Scientist: The target is a DUF72 domain-containing protein from Brevundimonas, possibly just one domain of it.

Target sequence: MTHPIRVGVGGWTYEPWRGVFYPDKLSQKKELTHMAGRLSSIEINGTYYSSFKPDTWMKWRDETPDDFVFAVKASRFTTNRKVLVDGAGSMEIFLNQGLTLLGPKLGPINWQFMATKKFDPADFEGFLKLFQLHLRVAEWGLPHYRFCPCPRPPLSTPVFRAPNRLTATA

Starting binder: MRLIIYRYPFPPEGGDYPFIVKIYEGGTRVEIRIGENKAEIEIEDEKYREEAEEIVKLVKKVFFS

Here is the predicted structure of the unmutated complex.
């Protein structure tokens, strides 16, 4: 059984789309509902710049159709660093702000690194370890799901390829 | 080179590939799909092959070992 391919864009509050994609008179408060009614996913880009309150995450959950999924762009303070592990505090803040309140609508976290960031295997490994640690704590709402083999949910679903996405980089 | 990592926190949306990694330079030059039992690497630009292979190795080491 295959997973659905989801089509979406990054963000939904974008002035150049008013009068093109959004009706000229559509209030900014209704832009998410308008977008979600026409797409099956959206990437939340504001999270690159700022944290949001739990009430905001619950509002995003409630204002979208049941079969809708958000991608979430990670905070720039987690990715835009010379040494990635120095961002441990920022990682904690980002992951604990309310992403899990989206429930089943929480899709991928998008870690977008700067074009000038050089790939350093040791730095990248440190980032992955930091990410794994905080992801388990933040996303399950527990101190840790398990420290040991960390019973992962079985990956018994069919092979899933990355869909053709309309999701733009910022 | 712009590295982009997608991590699916909940299995149903990630299926067999919880990690999707892209190397982007004026377009997708490498796309990597990494899961517990398999990985797929699609390379448009061979100059990134060593980085792509190292990324697969590290993700498997940290998340799937």
């Amino acid at each position: 059984m295959t997973h659905p391919i989801r089509v979406g864009v990054g963000g939904w509050t974008y002035e150049p789309w008013r009068g093109v994609f959004y009706p000229d008179k559509l209030s900014q408060k209704k832009e998410l509902t308008h977008m979600a009614g026409r797409l099956s996913s959206i990437e939340i880009n504001g999270t690159y710049y700022s944290s949001f309150k739990p009430d905001t995450w619950m509002k995003w959950r409630d204002e979208t159709p049941d079969d809708f999924v958000f991608a979430v762009k990670a905070s720039r303070f987690t990715t835009n660093r010379k040494v990635l592990v120095d961002g441990a505090g920022s990682m904690e803040i980002f992951l604990n702000q309310g992403l899990t309140l989206l429930g089943p609508k929480l899709g991928p976290i998008n870690w977008q690194f700067m074009a000038t960031k050089k790939f350093d295997p040791a730095d990248f490994e440190g980032f992955l370890k930091l990410f794994q640690l905080h992801l388990r704590v933040a996303e399950w709402g527990l101190p840790h799901y398990r420290f040991c083999p960390c019973p992962r949910p079985p990956l018994s679903t069919p092979v899933f390829r990355a869909p053709n996405r309309l999701t733009a980089t910022a | 080179m712009r590295l982009i990592i997608y991590r699916y926190p909940f299995p149903p949306e990630g299926g067999d590939y919880p990690f999707i990694v892209k190397i982007y330079e004026g377009g997708t030059r490498v796309e990597i799909r990494i899961g517990e039992n398999k990985a797929e690497i699609e390379i448009e630009d061979e100059k990134y092959r060593e980085e792509a292979e190292e990324i697969v190795k590290l993700v498997k080491k940290v998340f799937f070992s």

All structures and effects on binding here are a model's predictions, not measurements.

Scientist: Do I4V, Y17W and V62A together reduce the binder's affinity for the target?

Colleague: Yes, predicted affinity decreases. In the binder's first strand, Ile4 rests against the target's Gln112, whereas valine only grazes Asn110. In the binder's helix, Val62 meets the target's Leu128, Lys129 and Gln132, with a backbone hydrogen bond to Gln132; alanine keeps only Leu128. Loop position 17 has no steady contact either way. Smaller side chains probably fill the interface less well, though the changes can't be separated. The starting design remains the running best.

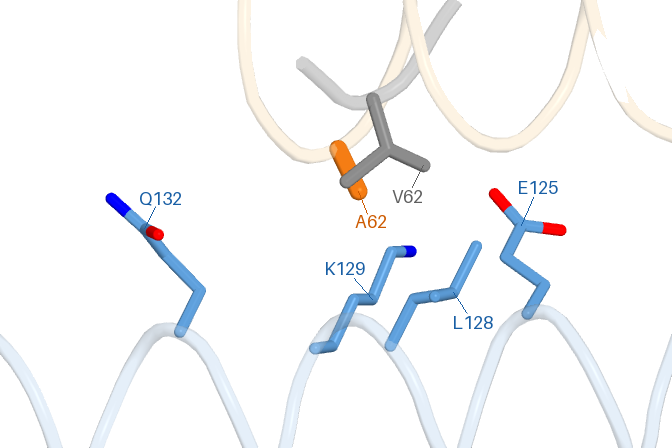
V62A beside the target's Glu125, Leu128, Lys129 and Gln132, with the old side chain gray, the new one orange and target residues blue. In every panel, a dashed line is a polar contact in that particular model; the description keeps to bonds found in a majority of the models.

Scientist: In which direction does E51F push binding?

Colleague: Downward, in the prediction. This helix position lies against the target's Phe119 with either side chain. Pairing aromatic rings sounds attractive, but the binder shifts: its Arg2 leaves the target's Ala115, its Val59 leaves Leu128, and its Glu13 loses a salt bridge to Arg6. The ring may be too bulky here.

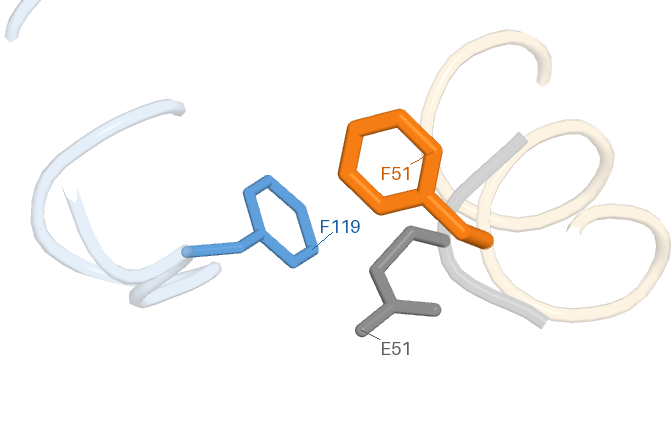
E51F beside the target's Phe119.

Scientist: Does F10Y leave binding unchanged?

Colleague: Yes, predicted binding is about the same. In the loop after the binder's first strand, tyrosine keeps phenylalanine's contact with the target's Leu106 and adds Arg152, while the binder's Pro11 reaches the target's Tyr145. The extra contacts bring no clear benefit, so the change isn't kept.

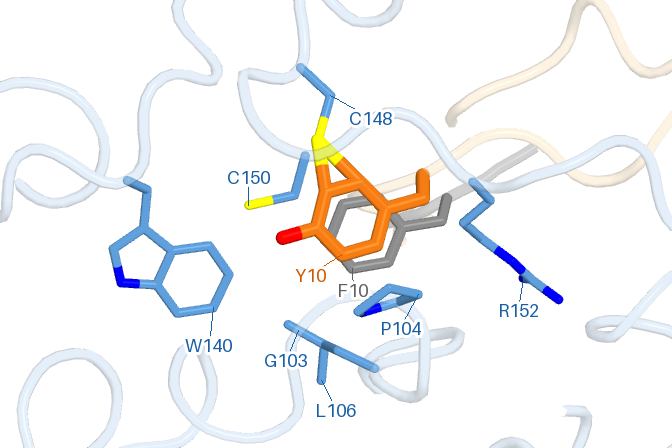
F10Y among target residues including Pro104, Leu106 and Arg152.

Scientist: Do R2K, K38M and I55M weaken binding?

Colleague: Yes, binding is predicted to weaken. In the binder's first strand, Arg2 lies against the target's Gln112 and Ala115; lysine only brushes Gln112 and Phe113. Helix position 55 still meets the target's Phe119 and Phe124, and loop position 38 has no steady contact before or after. The binder adopts a different pose, so even the conservative lysine's lost contacts could be cause or consequence.

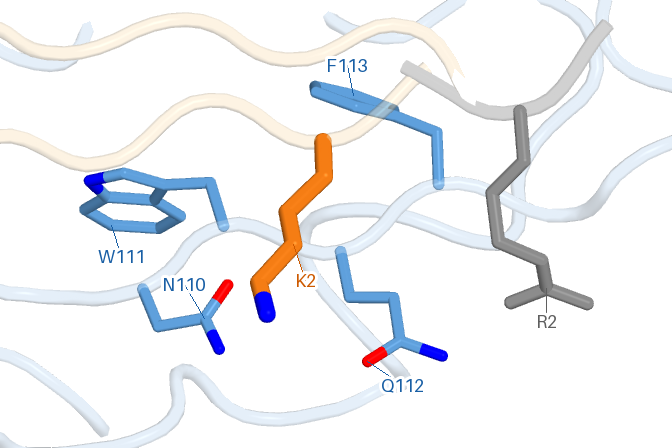
R2K near the target's Gln112 and Phe113, with the old binder laid onto the new pose.

Scientist: Which way does G15A move binding?

Colleague: Nowhere; the prediction stays put. The binder's loop residue Gly15 just skims the target's His3, and alanine has no steady partner. The binder's Glu13 also loses its salt bridge to the target's Arg6, which suggests that bridge is dispensable.

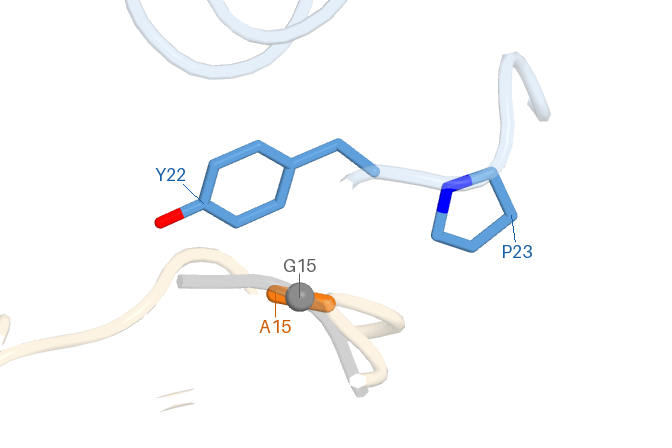
G15A with the target's Tyr22 and Pro23, the old binder laid onto the new pose.

Scientist: Is binding unchanged by P12H, K38V and E40Y?

Colleague: No, predicted binding drops sharply, and the binder sits differently. Positions 12 and 38 are in binder loops and 40 is in its fourth strand. None touches the target steadily before or after, so the contacts don't explain the loss. An effect on the binder's own shape is possible.

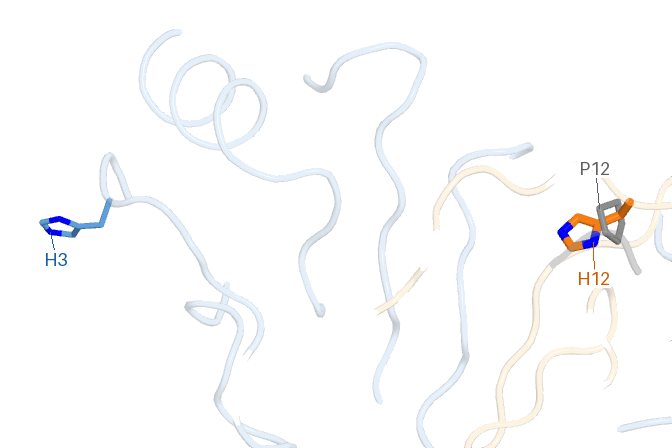
P12H with the target's His3.

Scientist: Do I5L and F10Y together reduce affinity?

Colleague: No, predicted affinity increases. In the binder's first strand, Leu5 keeps the backbone hydrogen bond and packing with the target's Trp111, but gives up isoleucine's contacts with Phe113 and Phe124. The binder's Tyr10 leaves the target's Leu106 and grazes Phe147, while its Pro9 gains Gly107. F10Y alone was neutral, which points to I5L or the pairing. Perhaps leucine, branching farther from the backbone, lets the strand settle better. Both changes enter the running best.

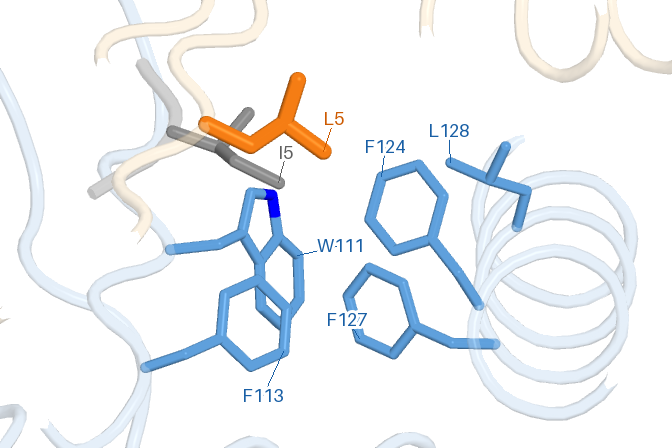
I5L among target residues including Trp111, Phe113 and Phe124.

Scientist: In which direction do P12A, L58F and K61Q push binding?

Colleague: Steeply downward in the prediction, with no reliable placement of the binder, so the new contacts are unknown. In the running best, the binder's helix sets Leu58 against the target's Pro121, Phe124 and Glu125, and Lys61 forms a salt bridge with Glu125. Phenylalanine might crowd that spot, and glutamine lacks the charge. The binder's loop residue Pro12 had no steady contact, but its replacement could matter too.

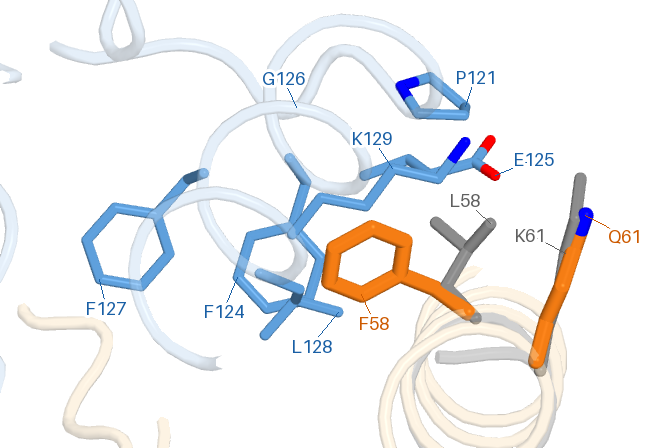
L58F and K61Q near the target's Pro121, Phe124 and Glu125, with the variant laid onto the earlier design's pose.

Scientist: Do R2Y and P9A leave binding unchanged?

Colleague: Yes, it is expected to stay about level. In the binder's first strand, tyrosine meets the target's Ala115 as arginine did. In the following loop, alanine retains proline's contact with the target's Leu106 but loses Gly107. Position 2 apparently needn't be positively charged. Neither change is kept.

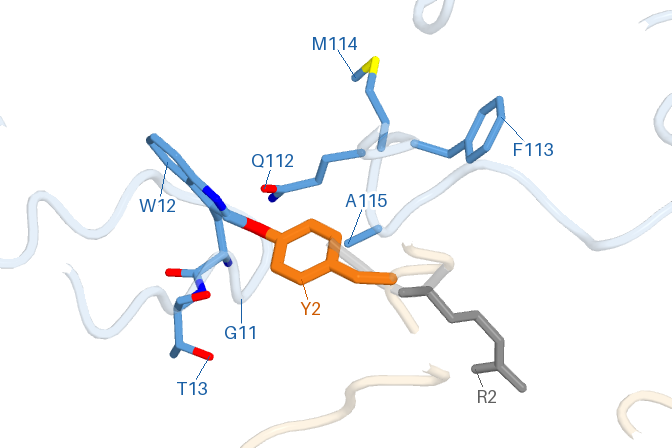
R2Y near the target's Gln112, Phe113 and Ala115, with the old binder laid onto the new pose.

Scientist: Do P11K, I20T and V59S lower affinity?

Colleague: Yes, predicted affinity falls a long way, and the binder takes another pose. Its loop residue Pro11 and second-strand Ile20 had no steady contacts; their replacements merely brush the target's His3 and Pro158, respectively. In the helix, Val59 lightly touches the target's Phe124 and Leu128, and serine only Leu128. Swapping two hydrophobic residues for polar ones may loosen the binder's core, but that is conjecture.

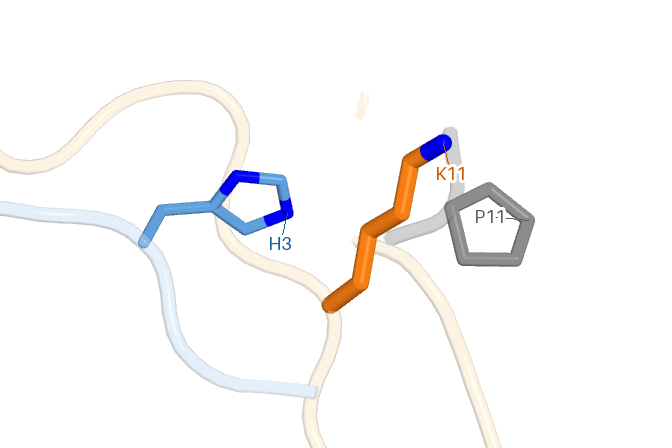
P11K near the target's His3, with the old binder laid onto the new pose.

Scientist: Where do E51N, E54Q and V62I take binding?

Colleague: Nowhere much, by the prediction. All three helix positions keep their target partners: 51 meets Phe119, 54 meets Phe119 and Pro121, and 62 meets Leu128, Lys129 and Gln132. The binder's Leu3 gains the target's Phe119, while its Lys61 packs less against Glu125. The two negative charges seem unnecessary, and isoleucine, branched like valine, appears to fit. The running best stands.

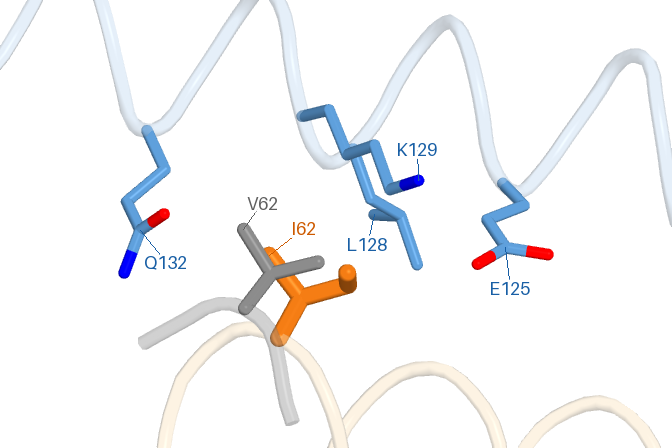
V62I beside the target's Leu128, Lys129 and Gln132.

Scientist: Does binding stay the same with E54A, K61L and V62L?

Colleague: No, modelled binding goes far down. Along the binder's helix, Ala54 keeps the target's Phe119 but loses Pro121. Leu61 loses both the packing and the salt bridge with the target's Glu125. Leu62 retains the backbone hydrogen bond to the target's Gln132 but no longer packs against it. The binder's Leu58 and Pro9 also lose the target's Phe124 and Gly107, respectively. The helix's fit seems to erode in several places at once.

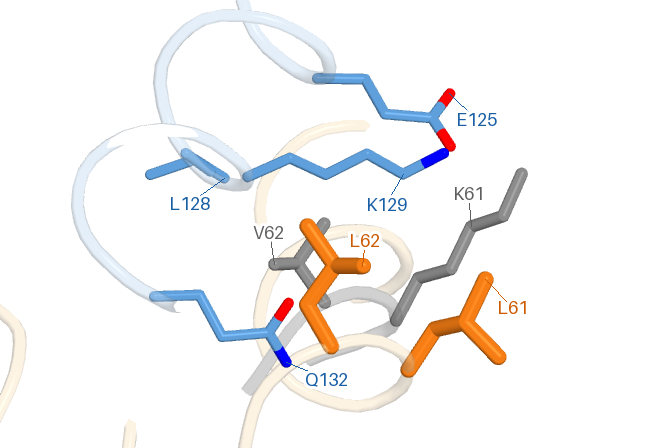
V62L and K61L beside the target's Glu125, Leu128, Lys129 and Gln132.

Scientist: Do E13D, K22Y and E51T reduce affinity?

Colleague: No, computed affinity rises. In the binder's loop, the shorter Asp13 gives up the salt bridge to the target's Arg6. Position 22, in the second strand, has no steady contact either way in this comparison. In the helix, Thr51 stays against the target's Phe119, which the binder's Leu3 now reaches too. A small side chain at 51 may leave room for that, but the neutral design with Asn51 gained the same contact, so the explanation is incomplete. All three changes join the running best.

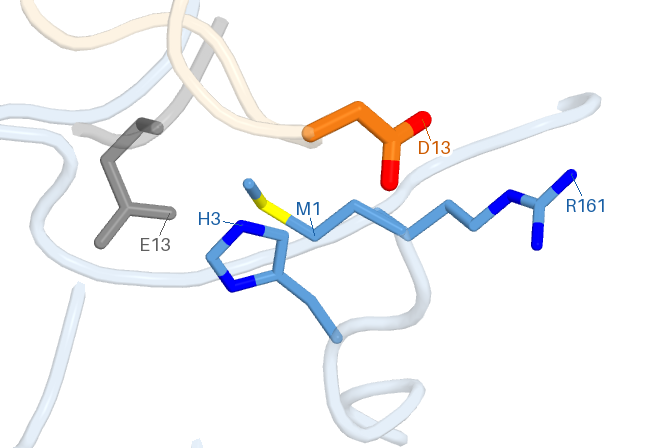
E13D with the target's Met1, His3 and Arg161, the old binder laid onto the new pose.

Scientist: In which direction do E54R and I55V push binding?

Colleague: Neither; predicted binding holds steady. In the binder's helix, Arg54 meets the target's Phe119 and Pro121 just as glutamate did, while Val55 keeps Phe119 but loses Phe124. Since reversing the charge is tolerated, position 54 probably contributes through the carbon stretch of its side chain. These changes aren't carried forward.

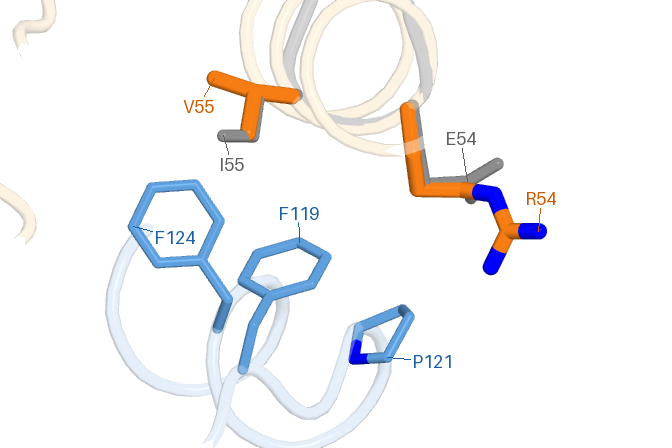
E54R and I55V beside the target's Phe119, Pro121 and Phe124, with the old binder laid onto the new pose.

Scientist: Does R7Y leave binding unchanged?

Colleague: No, predicted binding goes up. Both residues, in the binder's first strand, form a backbone hydrogen bond with the target's Ile109 and lie against Phe131 and Leu135. The partners are the same, so the gain plausibly comes from chemistry: an aromatic ring suits that hydrophobic patch better than a flexible, charged arginine. The binder's Pro9 loses the target's Gly107, but R7Y enters the running best.

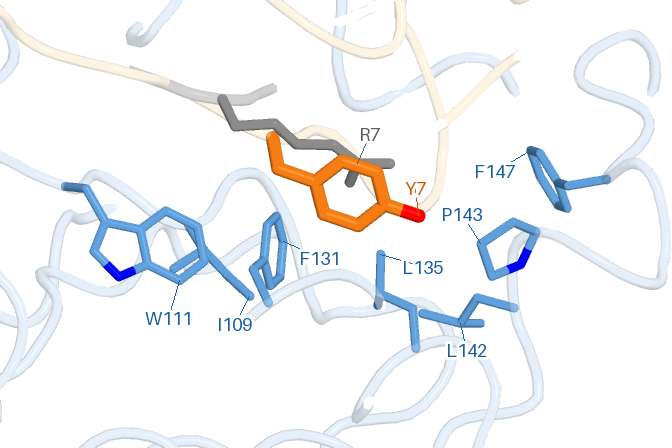
R7Y among target residues including Ile109, Phe131 and Leu135.

Scientist: Do I4P and K61L weaken binding?

Colleague: Yes, the prediction is far weaker, with a different pose. The binder's residue 4 leaves the target's Gln112 for Trp17. Proline lacks a backbone NH and fits poorly in strands, so it may disrupt the pairing with the target. In the binder's helix, Leu61 only grazes the target's Glu125 and cannot form the salt bridge. Either change could be responsible.

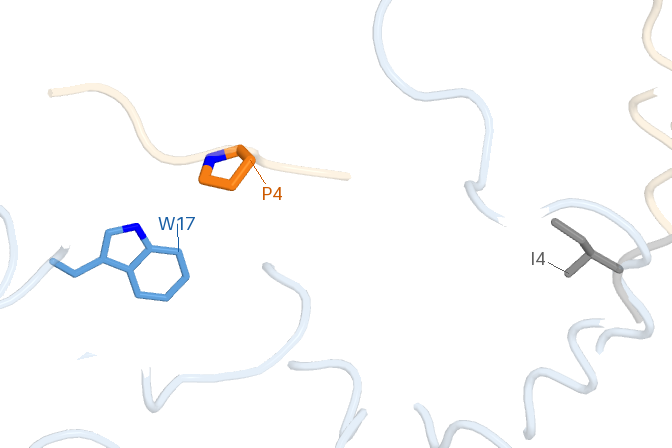
I4P beside the target's Trp17, with the old binder laid onto the new pose.

Scientist: Which way do Y10N and P11I move binding?

Colleague: It stays put in the prediction. In the binder's loop, Tyr10 rests on the target's Pro104 and Phe147. Asparagine keeps Phe147 and hydrogen-bonds to the backbone of the target's Gly103 and Leu106. The binder's Ile11 skims the target's Tyr145 and Phe147, where proline had no steady contact, and its Pro9 regains Gly107. Polar bonds may offset the lost ring. Neither change is kept.

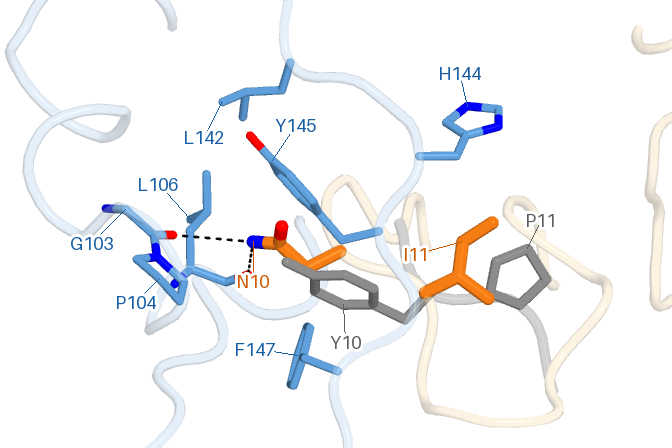
Y10N and P11I among target residues including Gly103, Pro104, Leu106, Tyr145 and Phe147.

Scientist: Is binding unchanged by Y24L?

Colleague: Yes, predicted binding is much the same. Neither residue at this position in the binder's second strand contacts the target steadily. Elsewhere, the binder's Leu3 gains the target's Phe124 and its Asp13 hydrogen-bonds to His3, without a clear benefit. The running best stands.

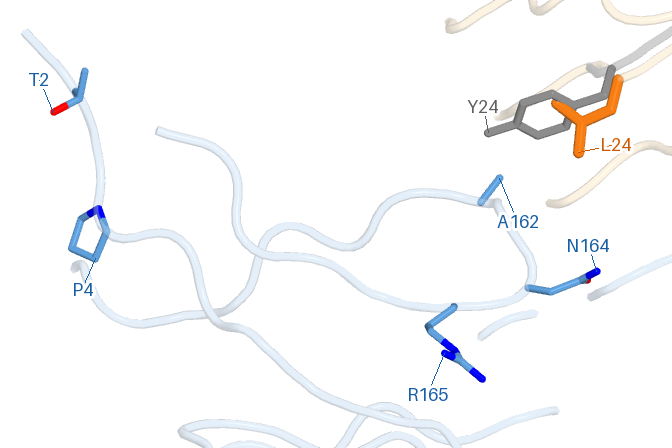
Y24L with target residues including Ala162, Asn164 and Arg165.

Scientist: Which design is best overall?

Colleague: The one carrying I5L, R7Y, F10Y, E13D, K22Y and E51T. It is predicted to bind far better than the starting design, with a confidently modelled interface.

Final binder: MRLILYYYPYPPDGGDYPFIVYIYEGGTRVEIRIGENKAEIEIEDEKYRETAEEIVKLVKKVFFS

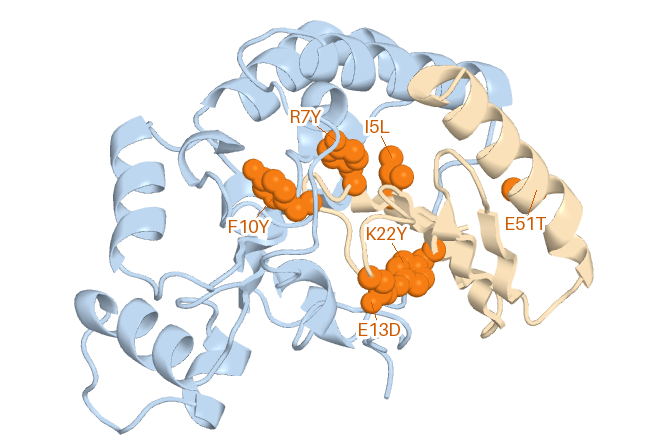
The whole final complex, with the target pale blue, the binder pale orange and side chains that differ from the start as orange spheres.

Scientist: So what does this target want from a binder?

Colleague: The predictions favor a strand and a helix working together. Binder residues 1, 3, 5 and 7 form backbone hydrogen bonds with the target's Ala115, Phe113, Trp111 and Ile109. Their side chains are best kept hydrophobic, with leucine at 3 and 5 and, most clearly, tyrosine at 7 against the target's Phe131 and Leu135. The following loop is more permissive, accepting aromatic or polar residues at 10. In the final model, the binder's Tyr22 also reaches the target's Ala162, though its contribution is untested alone.

On the binder's helix, the predictions favor a small polar residue at 51 and a long side chain at 54, both by the target's Phe119. Hydrophobic residues at 55, 58, 59, 62 and 63 cover the target's Phe124, Leu128 and Phe131, with valine or isoleucine suiting 62. The binder's Lys61 pairs with the target's Glu125, and every design replacing it is predicted to bind far worse, though always alongside other changes.

The predictions argue against phenylalanine at binder position 51 and, less certainly because the changes came in groups, against proline in the first strand, a bulky ring at 58, serine at 59, and alanine or leucine at 62. They also caution against treating positions away from the interface as free to change, or assuming that a design with more contacts will be predicted to bind more tightly.